# Nanobody variants against a bacterial tRNA deaminase

The starting design is a nanobody (VHH) that sits against a strand of tRNA(adenine(34)) deaminase from Alphaproteobacteria and reaches onto the neighbouring loops and helices. All structures and effects on binding described here come from computation, not from laboratory measurement.

Target sequence: MKDHPDQPTAAETAVMNDLIDRARAEADTGGKAGIAAAVMRGDILLARGMNEVHLDHDPTRHAEIVALSAATRALKDPSLDGCTLLTTLQPCEMCLAAMRFAGIARVIYAAGRPDVPTDKYFAFPGLNIPDFREADHKDFTAIGGLCDHRILDIYAAKDD

Starting nanobody: QVQLQESGGGLVQPGGSLRLSCAASGGTIGGYAMSWVRQAPGEGREWVSSIDSDGRYTFYADSVKGRFTIARDNVKNTLYLLMDSLKSDDTAVYYCAKQDRDETIVNLPHWGQGTQVTVSS

Residues are numbered sequentially along each chain, not by an antibody scheme. The binder's Ala33, Ser50, Asp52 and Phe59 gather around target Ile44, while its CDR2 loop also covers target Arg41 to Asp43. CDR3 runs along target Leu45 to Arg48, with a backbone-to-backbone hydrogen bond between binder Ile105 and target Leu45. In the framework, binder Trp47 rests on target Leu75, and binder Lys65 forms a salt bridge with target Asp77.

1. Q: Binder Ile51, in CDR2, only grazes target Ile44. What happens on changing Ile51 to Gln?

A: The replacement is predicted to weaken binding, and the starting design stays. The mutant has no reliable modelled pose, so its contacts are unknown. This position usually faces the nanobody's core, and isoleucine probably supports CDR2 better than a polar amide can.

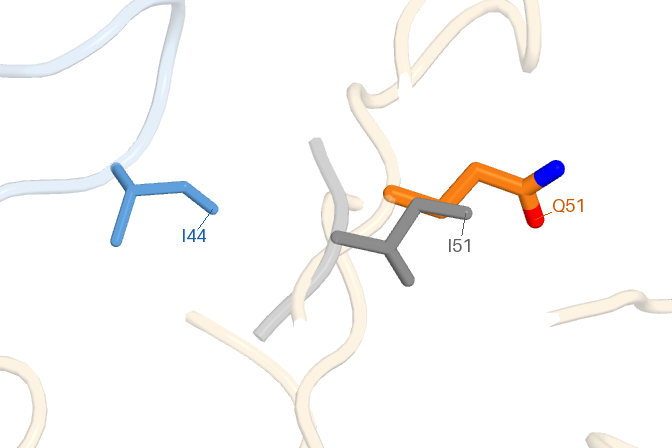
Ile51 to Gln beside target Ile44, with the old side chain in gray, the new one in orange and the target residue in blue. Only one of the repeated predictions is pictured each time, with dashes for its possible hydrogen bonds; the text counts only contacts that most of the models share.

2. Q: Binder Ser50, in CDR2, lies against target Ile44. How does Ser50 to Phe fare?

A: Predicted binding is greatly reduced, and the mutant is set aside. It cannot be placed on the target with confidence. Although phenylalanine and isoleucine are chemically compatible, a space that fits serine may simply have no room for a ring.

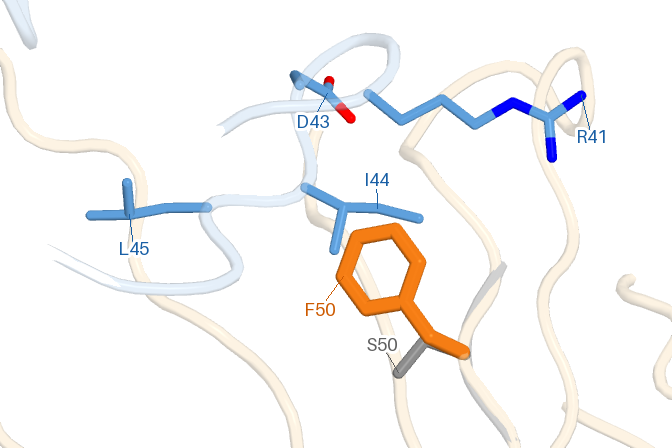
Ser50 to Phe, laid onto the earlier design's pose, with target Arg41, Asp43, Ile44 and Leu45.

3. Q: Binder Tyr57, in CDR2, rests on target Arg41 and Gly42. What follows from Tyr57 to Asp?

A: This is predicted to be damaging, so tyrosine stays. No dependable pose emerges. Aspartate could in principle pair with the arginine, but that possibility apparently does not make up for losing a broad ring that can lie across both target residues.

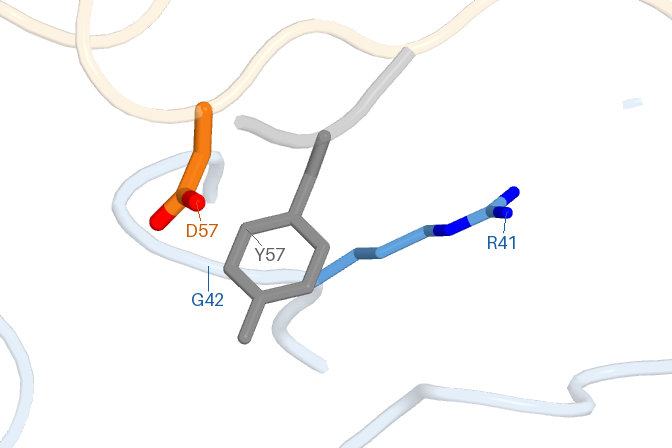
Tyr57 to Asp, with target Arg41 and Gly42.

4. Q: Binder Asp52, in CDR2, touches target Ile44 and sits near target Asp43, another negative charge. What is the effect of Asp52 to His?

A: It is predicted to weaken binding sharply and is not kept. The mutant's position is too uncertain to assign contacts. Histidine should relieve the charge repulsion, but it may be too bulky here, or aspartate may be needed to shape the CDR2 turn.

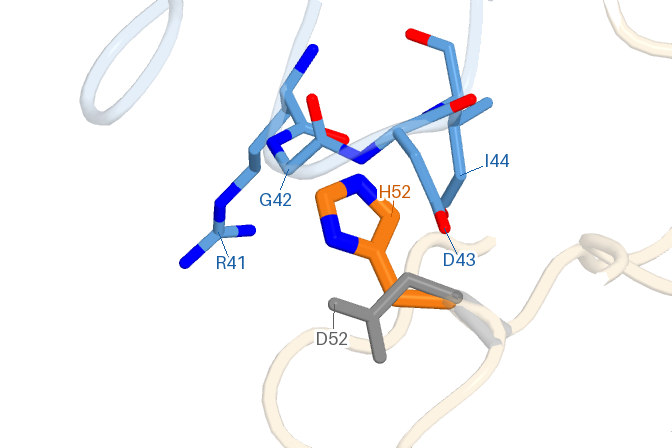
Asp52 to His, laid onto the earlier design's pose, with target Arg41, Gly42, Asp43 and Ile44.

5. Q: Binder Asp102, in CDR3, hydrogen-bonds through its backbone to target Arg48. What does Asp102 to Thr do?

A: Predicted binding is improved, and this mutant becomes the best design so far. Thr102 keeps the backbone bond and adds contact with target Asp18. Binder Arg101 now reaches target Ala14, while binder Ile105 and Val106 ease away from target Ala74. A neutral side chain probably approaches the acidic Asp18 more comfortably than another carboxylate does, letting this part of CDR3 settle against the helix.

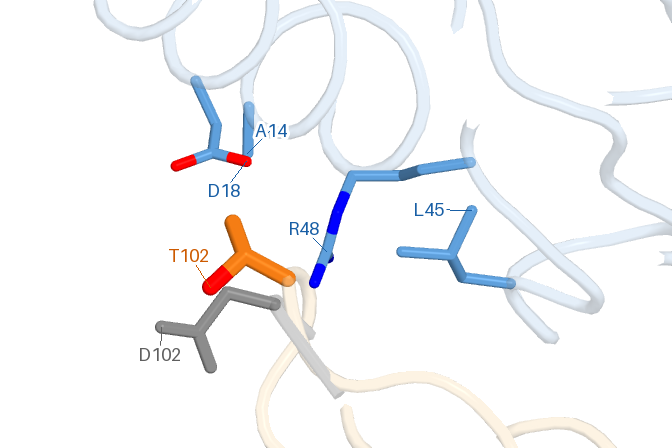
Asp102 to Thr, with target Ala14, Asp18, Leu45 and Arg48.

6. Q: Binder Gly31, in CDR1, has only marginal contact with target Asp43. With Thr102 in place, what comes of Gly31 to Ser?

A: The replacement is predicted to be advantageous and joins Thr102 in the best design so far. Serine hardly touches target Asp43 either, so the contacts do not explain the gain. One possibility is that replacing a flexible glycine steadies the loop.

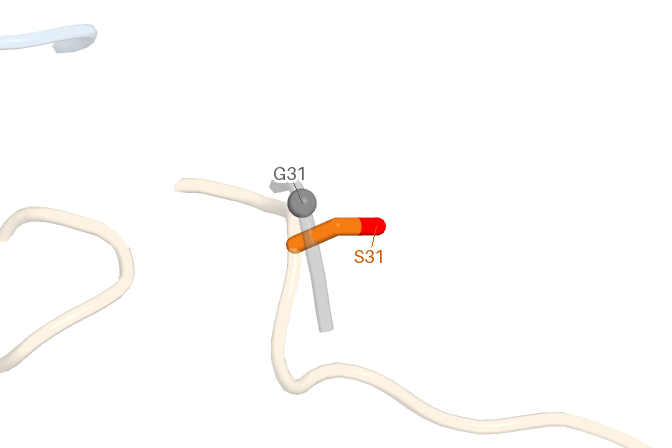
Gly31 to Ser, with no target residue near enough to be drawn.

7. Q: Binder Ile51 still just brushes target Ile44. How does Ile51 to Leu compare with the best design so far?

A: Predicted binding is reduced, so isoleucine is retained. Leu51 makes no lasting target contact, and the pose shifts. The binder's Glu43 and Glu46 gain salt bridges to target Lys76, but binder Asp52 leaves target Ile44, and binder Tyr57 loses both its contact with target Arg41 and a hydrogen bond to the backbone of target Asp3. Since leucine matches isoleucine in size and differs in branching, the exact shape here seems to matter for positioning CDR2.

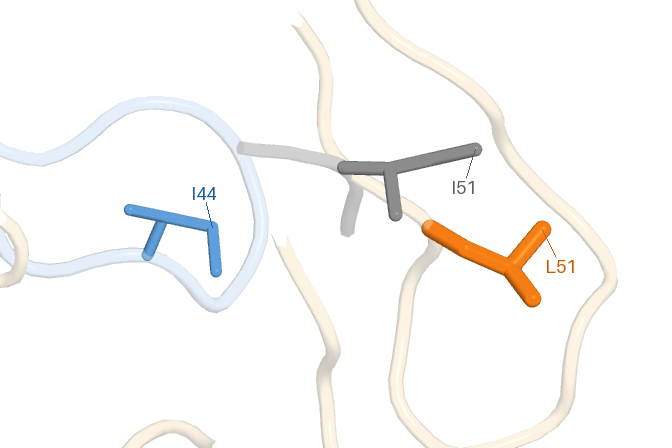
Ile51 to Leu, with target Ile44.

8. Q: At the same binder position, on the fringe of target Ile44, what results from Ile51 to Pro?

A: Proline is predicted to be severely damaging and is rejected. The mutant yields no trustworthy pose. Proline restricts the backbone and lacks an amide hydrogen, so it probably distorts the strand leading into CDR2 as well as removing isoleucine's support.

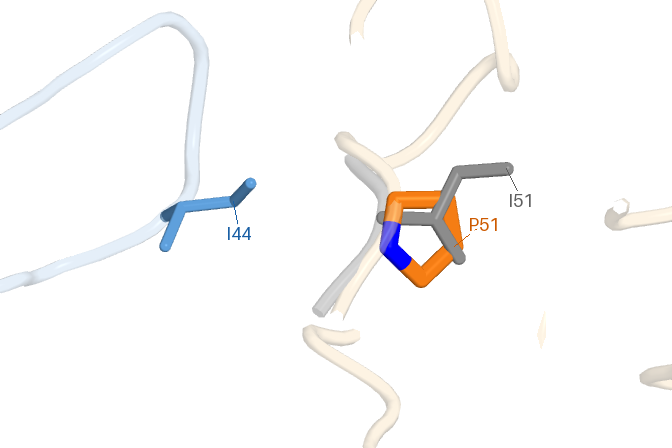
Ile51 to Pro, laid onto the earlier design's pose, with target Ile44.

9. Q: Binder Val106, in CDR3, now scarcely reaches target Ala74. What is expected of Val106 to Leu?

A: It is predicted to strengthen binding, and the best design so far now carries Ser31, Thr102 and Leu106. Leucine sits against target Ala74, although binder Gln99 loses its hydrogen bond to the backbone of target Leu45. The longer nonpolar side chain likely closes a gap that valine leaves beside the helix.

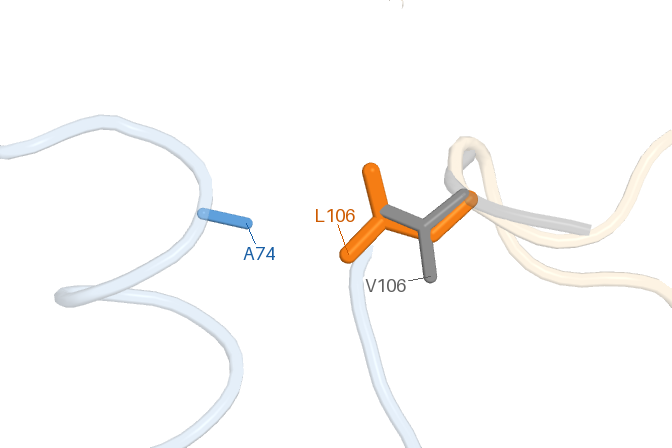
Val106 to Leu, with target Ala74.

10. Q: Binder Ser53, in CDR2, hydrogen-bonds to target Asp43 through both backbone and side chain. How does Ser53 to Tyr turn out?

A: Predicted binding is much reduced, and serine stays. Tyr53 holds no steady contact with the target. Binder Asp52 comes off target Ile44, and binder Tyr57 off target Arg41 and Gly42, while binder Gln99 and Ile105 move onto Ile44. Tyrosine also has a hydroxyl, but presumably carries it too far from the backbone to reproduce serine's two-point grip.

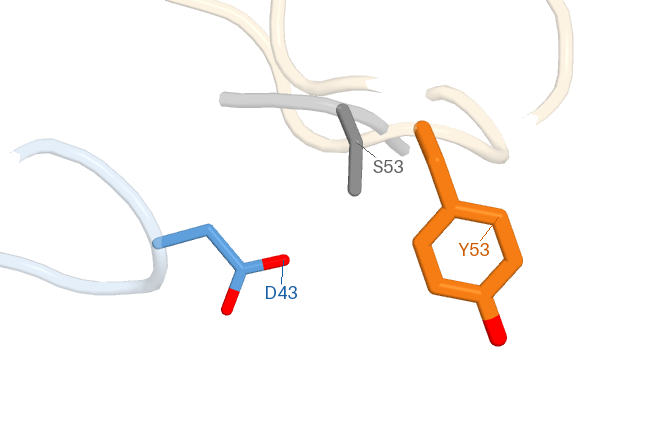
Ser53 to Tyr, with target Asp43.

11. Q: The ring of binder Tyr57 covers target Arg41 and Gly42. What happens with Tyr57 to His?

A: The replacement is predicted to weaken binding greatly and is dropped. His57 has no stable target contact, binder Ser53 loses both bonds to target Asp43, and binder Asp52 parts from target Ile44. Binder Glu46 and Gln99 pick up contacts with target Lys76 and Ile44, respectively, but binder Asp62 approaches the like charge of target Asp77. The smaller, more polar ring seems unable to hold CDR2 down.

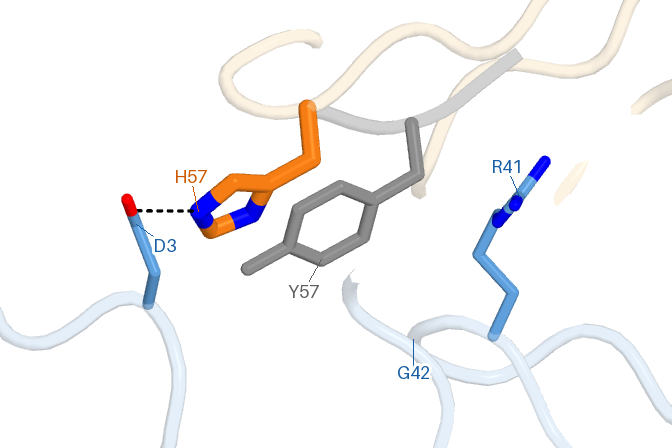
Tyr57 to His, with target Asp3, Arg41 and Gly42.

12. Q: Starting again from binder Tyr57 against target Arg41 and Gly42, what does Tyr57 to Asn give?

A: Asparagine is predicted to be highly damaging, and tyrosine remains. Asn57 does not engage the target consistently. Binder Ser53 loses its backbone bond to target Asp43, binder Asp52 and Phe59 leave target Ile44, and binder Asp62 again nears target Asp77. New contacts, from binder Asp52 to the backbone of target Asp43 and from binder Ile105 to target Ile44, do not compensate. Aspartate, histidine and asparagine all fall short here, suggesting that tyrosine's reach and broad surface are what count.

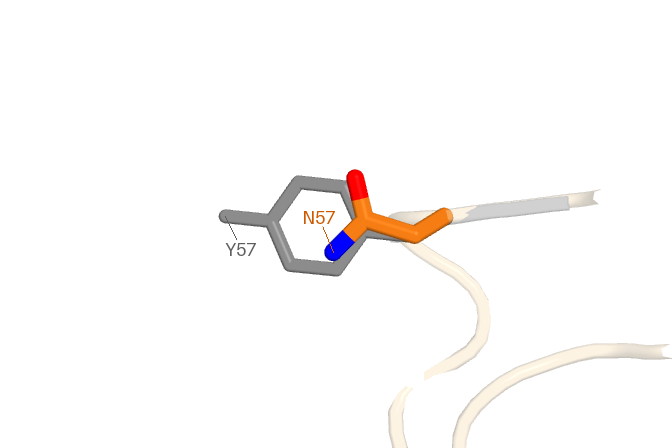
Tyr57 to Asn, with the old binder laid onto the new pose and no target residue near enough to be drawn.

13. Q: Binder Phe59, in CDR2, nestles among target Arg41, Ile44, Leu46 and Leu75. What is the effect of Phe59 to Tyr?

A: Predicted binding is essentially unchanged, so the best design so far keeps phenylalanine. Tyr59 meets the same target residues. The ring probably does the same job on this largely nonpolar patch, with the hydroxyl adding little benefit or cost.

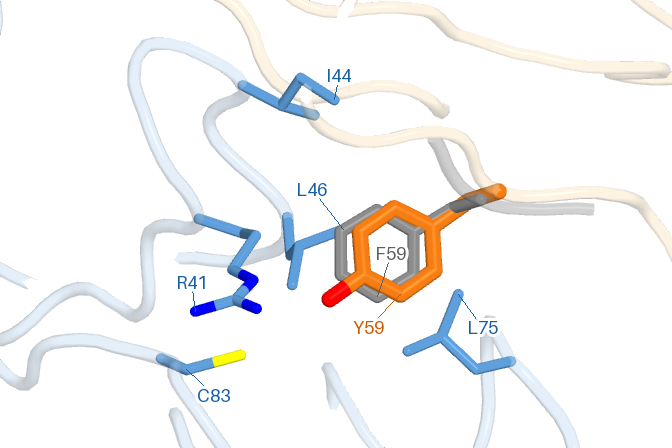
Phe59 to Tyr, with target Arg41, Ile44, Leu46, Leu75 and Cys83.

14. Q: On that same patch of target Arg41, Ile44, Leu46 and Leu75, how does binder Phe59 to Leu fare?

A: Leucine is predicted to be tolerated, with no clear gain, and is not carried forward. It loses target Leu75 but keeps the other contacts, and binder Gln99 regains its bond to the backbone of target Leu45. Hydrophobic bulk appears sufficient here, even without an aromatic ring.

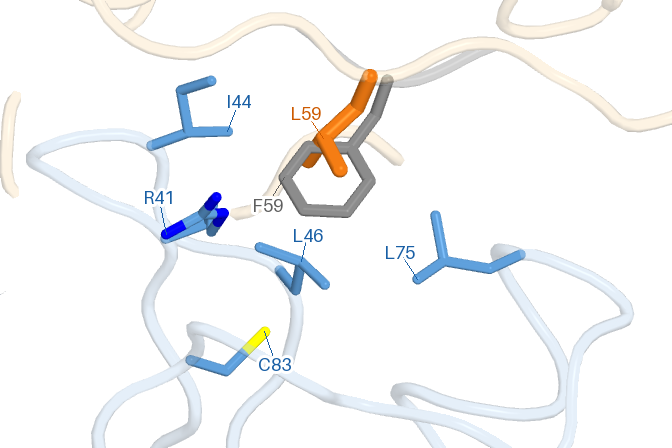
Phe59 to Leu, with target Arg41, Ile44, Leu46, Leu75 and Cys83.

15. Q: Binder Ser50 still lies against target Ile44. What does Ser50 to Phe do in a design carrying Ser31, Thr102 and Leu106?

A: It is again predicted to weaken binding severely, and serine is kept. As before, no reliable pose is found. The same result in two backgrounds supports the inference that space beside target Ile44 is tight.

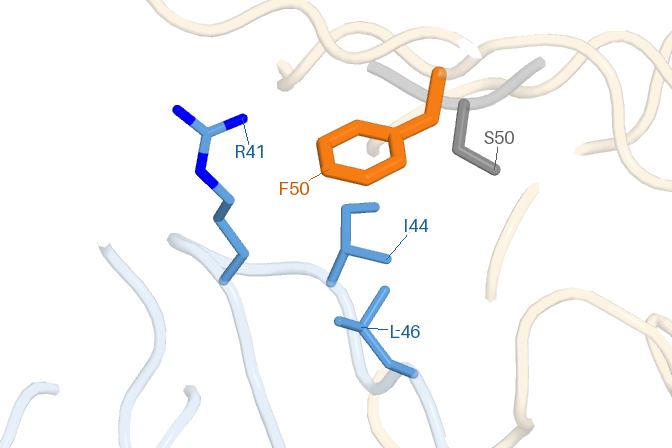
Ser50 to Phe, with target Arg41, Ile44 and Leu46.

The best design overall combines Gly31 to Ser, Asp102 to Thr and Val106 to Leu. Its predicted binding is greatly improved over the start, and its interface is modelled with confidence.

Final nanobody: QVQLQESGGGLVQPGGSLRLSCAASGGTIGSYAMSWVRQAPGEGREWVSSIDSDGRYTFYADSVKGRFTIARDNVKNTLYLLMDSLKSDDTAVYYCAKQDRTETILNLPHWGQGTQVTVSS

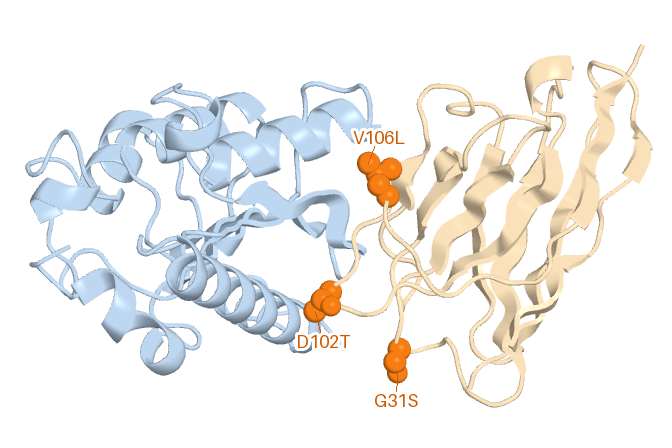
The whole final complex, with the target in pale blue, the binder in pale orange and the side chains that differ from the start as orange spheres.

For this target, the predictions favor a binder whose CDR2 fits closely around target Arg41 to Ile44. That means a small serine at binder position 50, aspartate at 52 despite the nearby like charge, serine at 53 to hydrogen-bond with target Asp43, and tyrosine at 57 to cover target Arg41 and Gly42. Isoleucine is preferred at 51, probably as structural support. Position 59 is more forgiving, accepting phenylalanine, tyrosine or leucine.

In CDR3, the favored design keeps binder Thr104 and Ile105 along the target strand, with neutral threonine at 102 beside target Asp18 and leucine at 106 to reach target Ala74. In CDR1, serine is preferred to glycine at 31, though no contact accounts for it. The predictions argue against rings at binder positions 50, 52 and 53, smaller polar residues at 57, an acidic side chain at 102, and disturbing Ile51, especially with proline.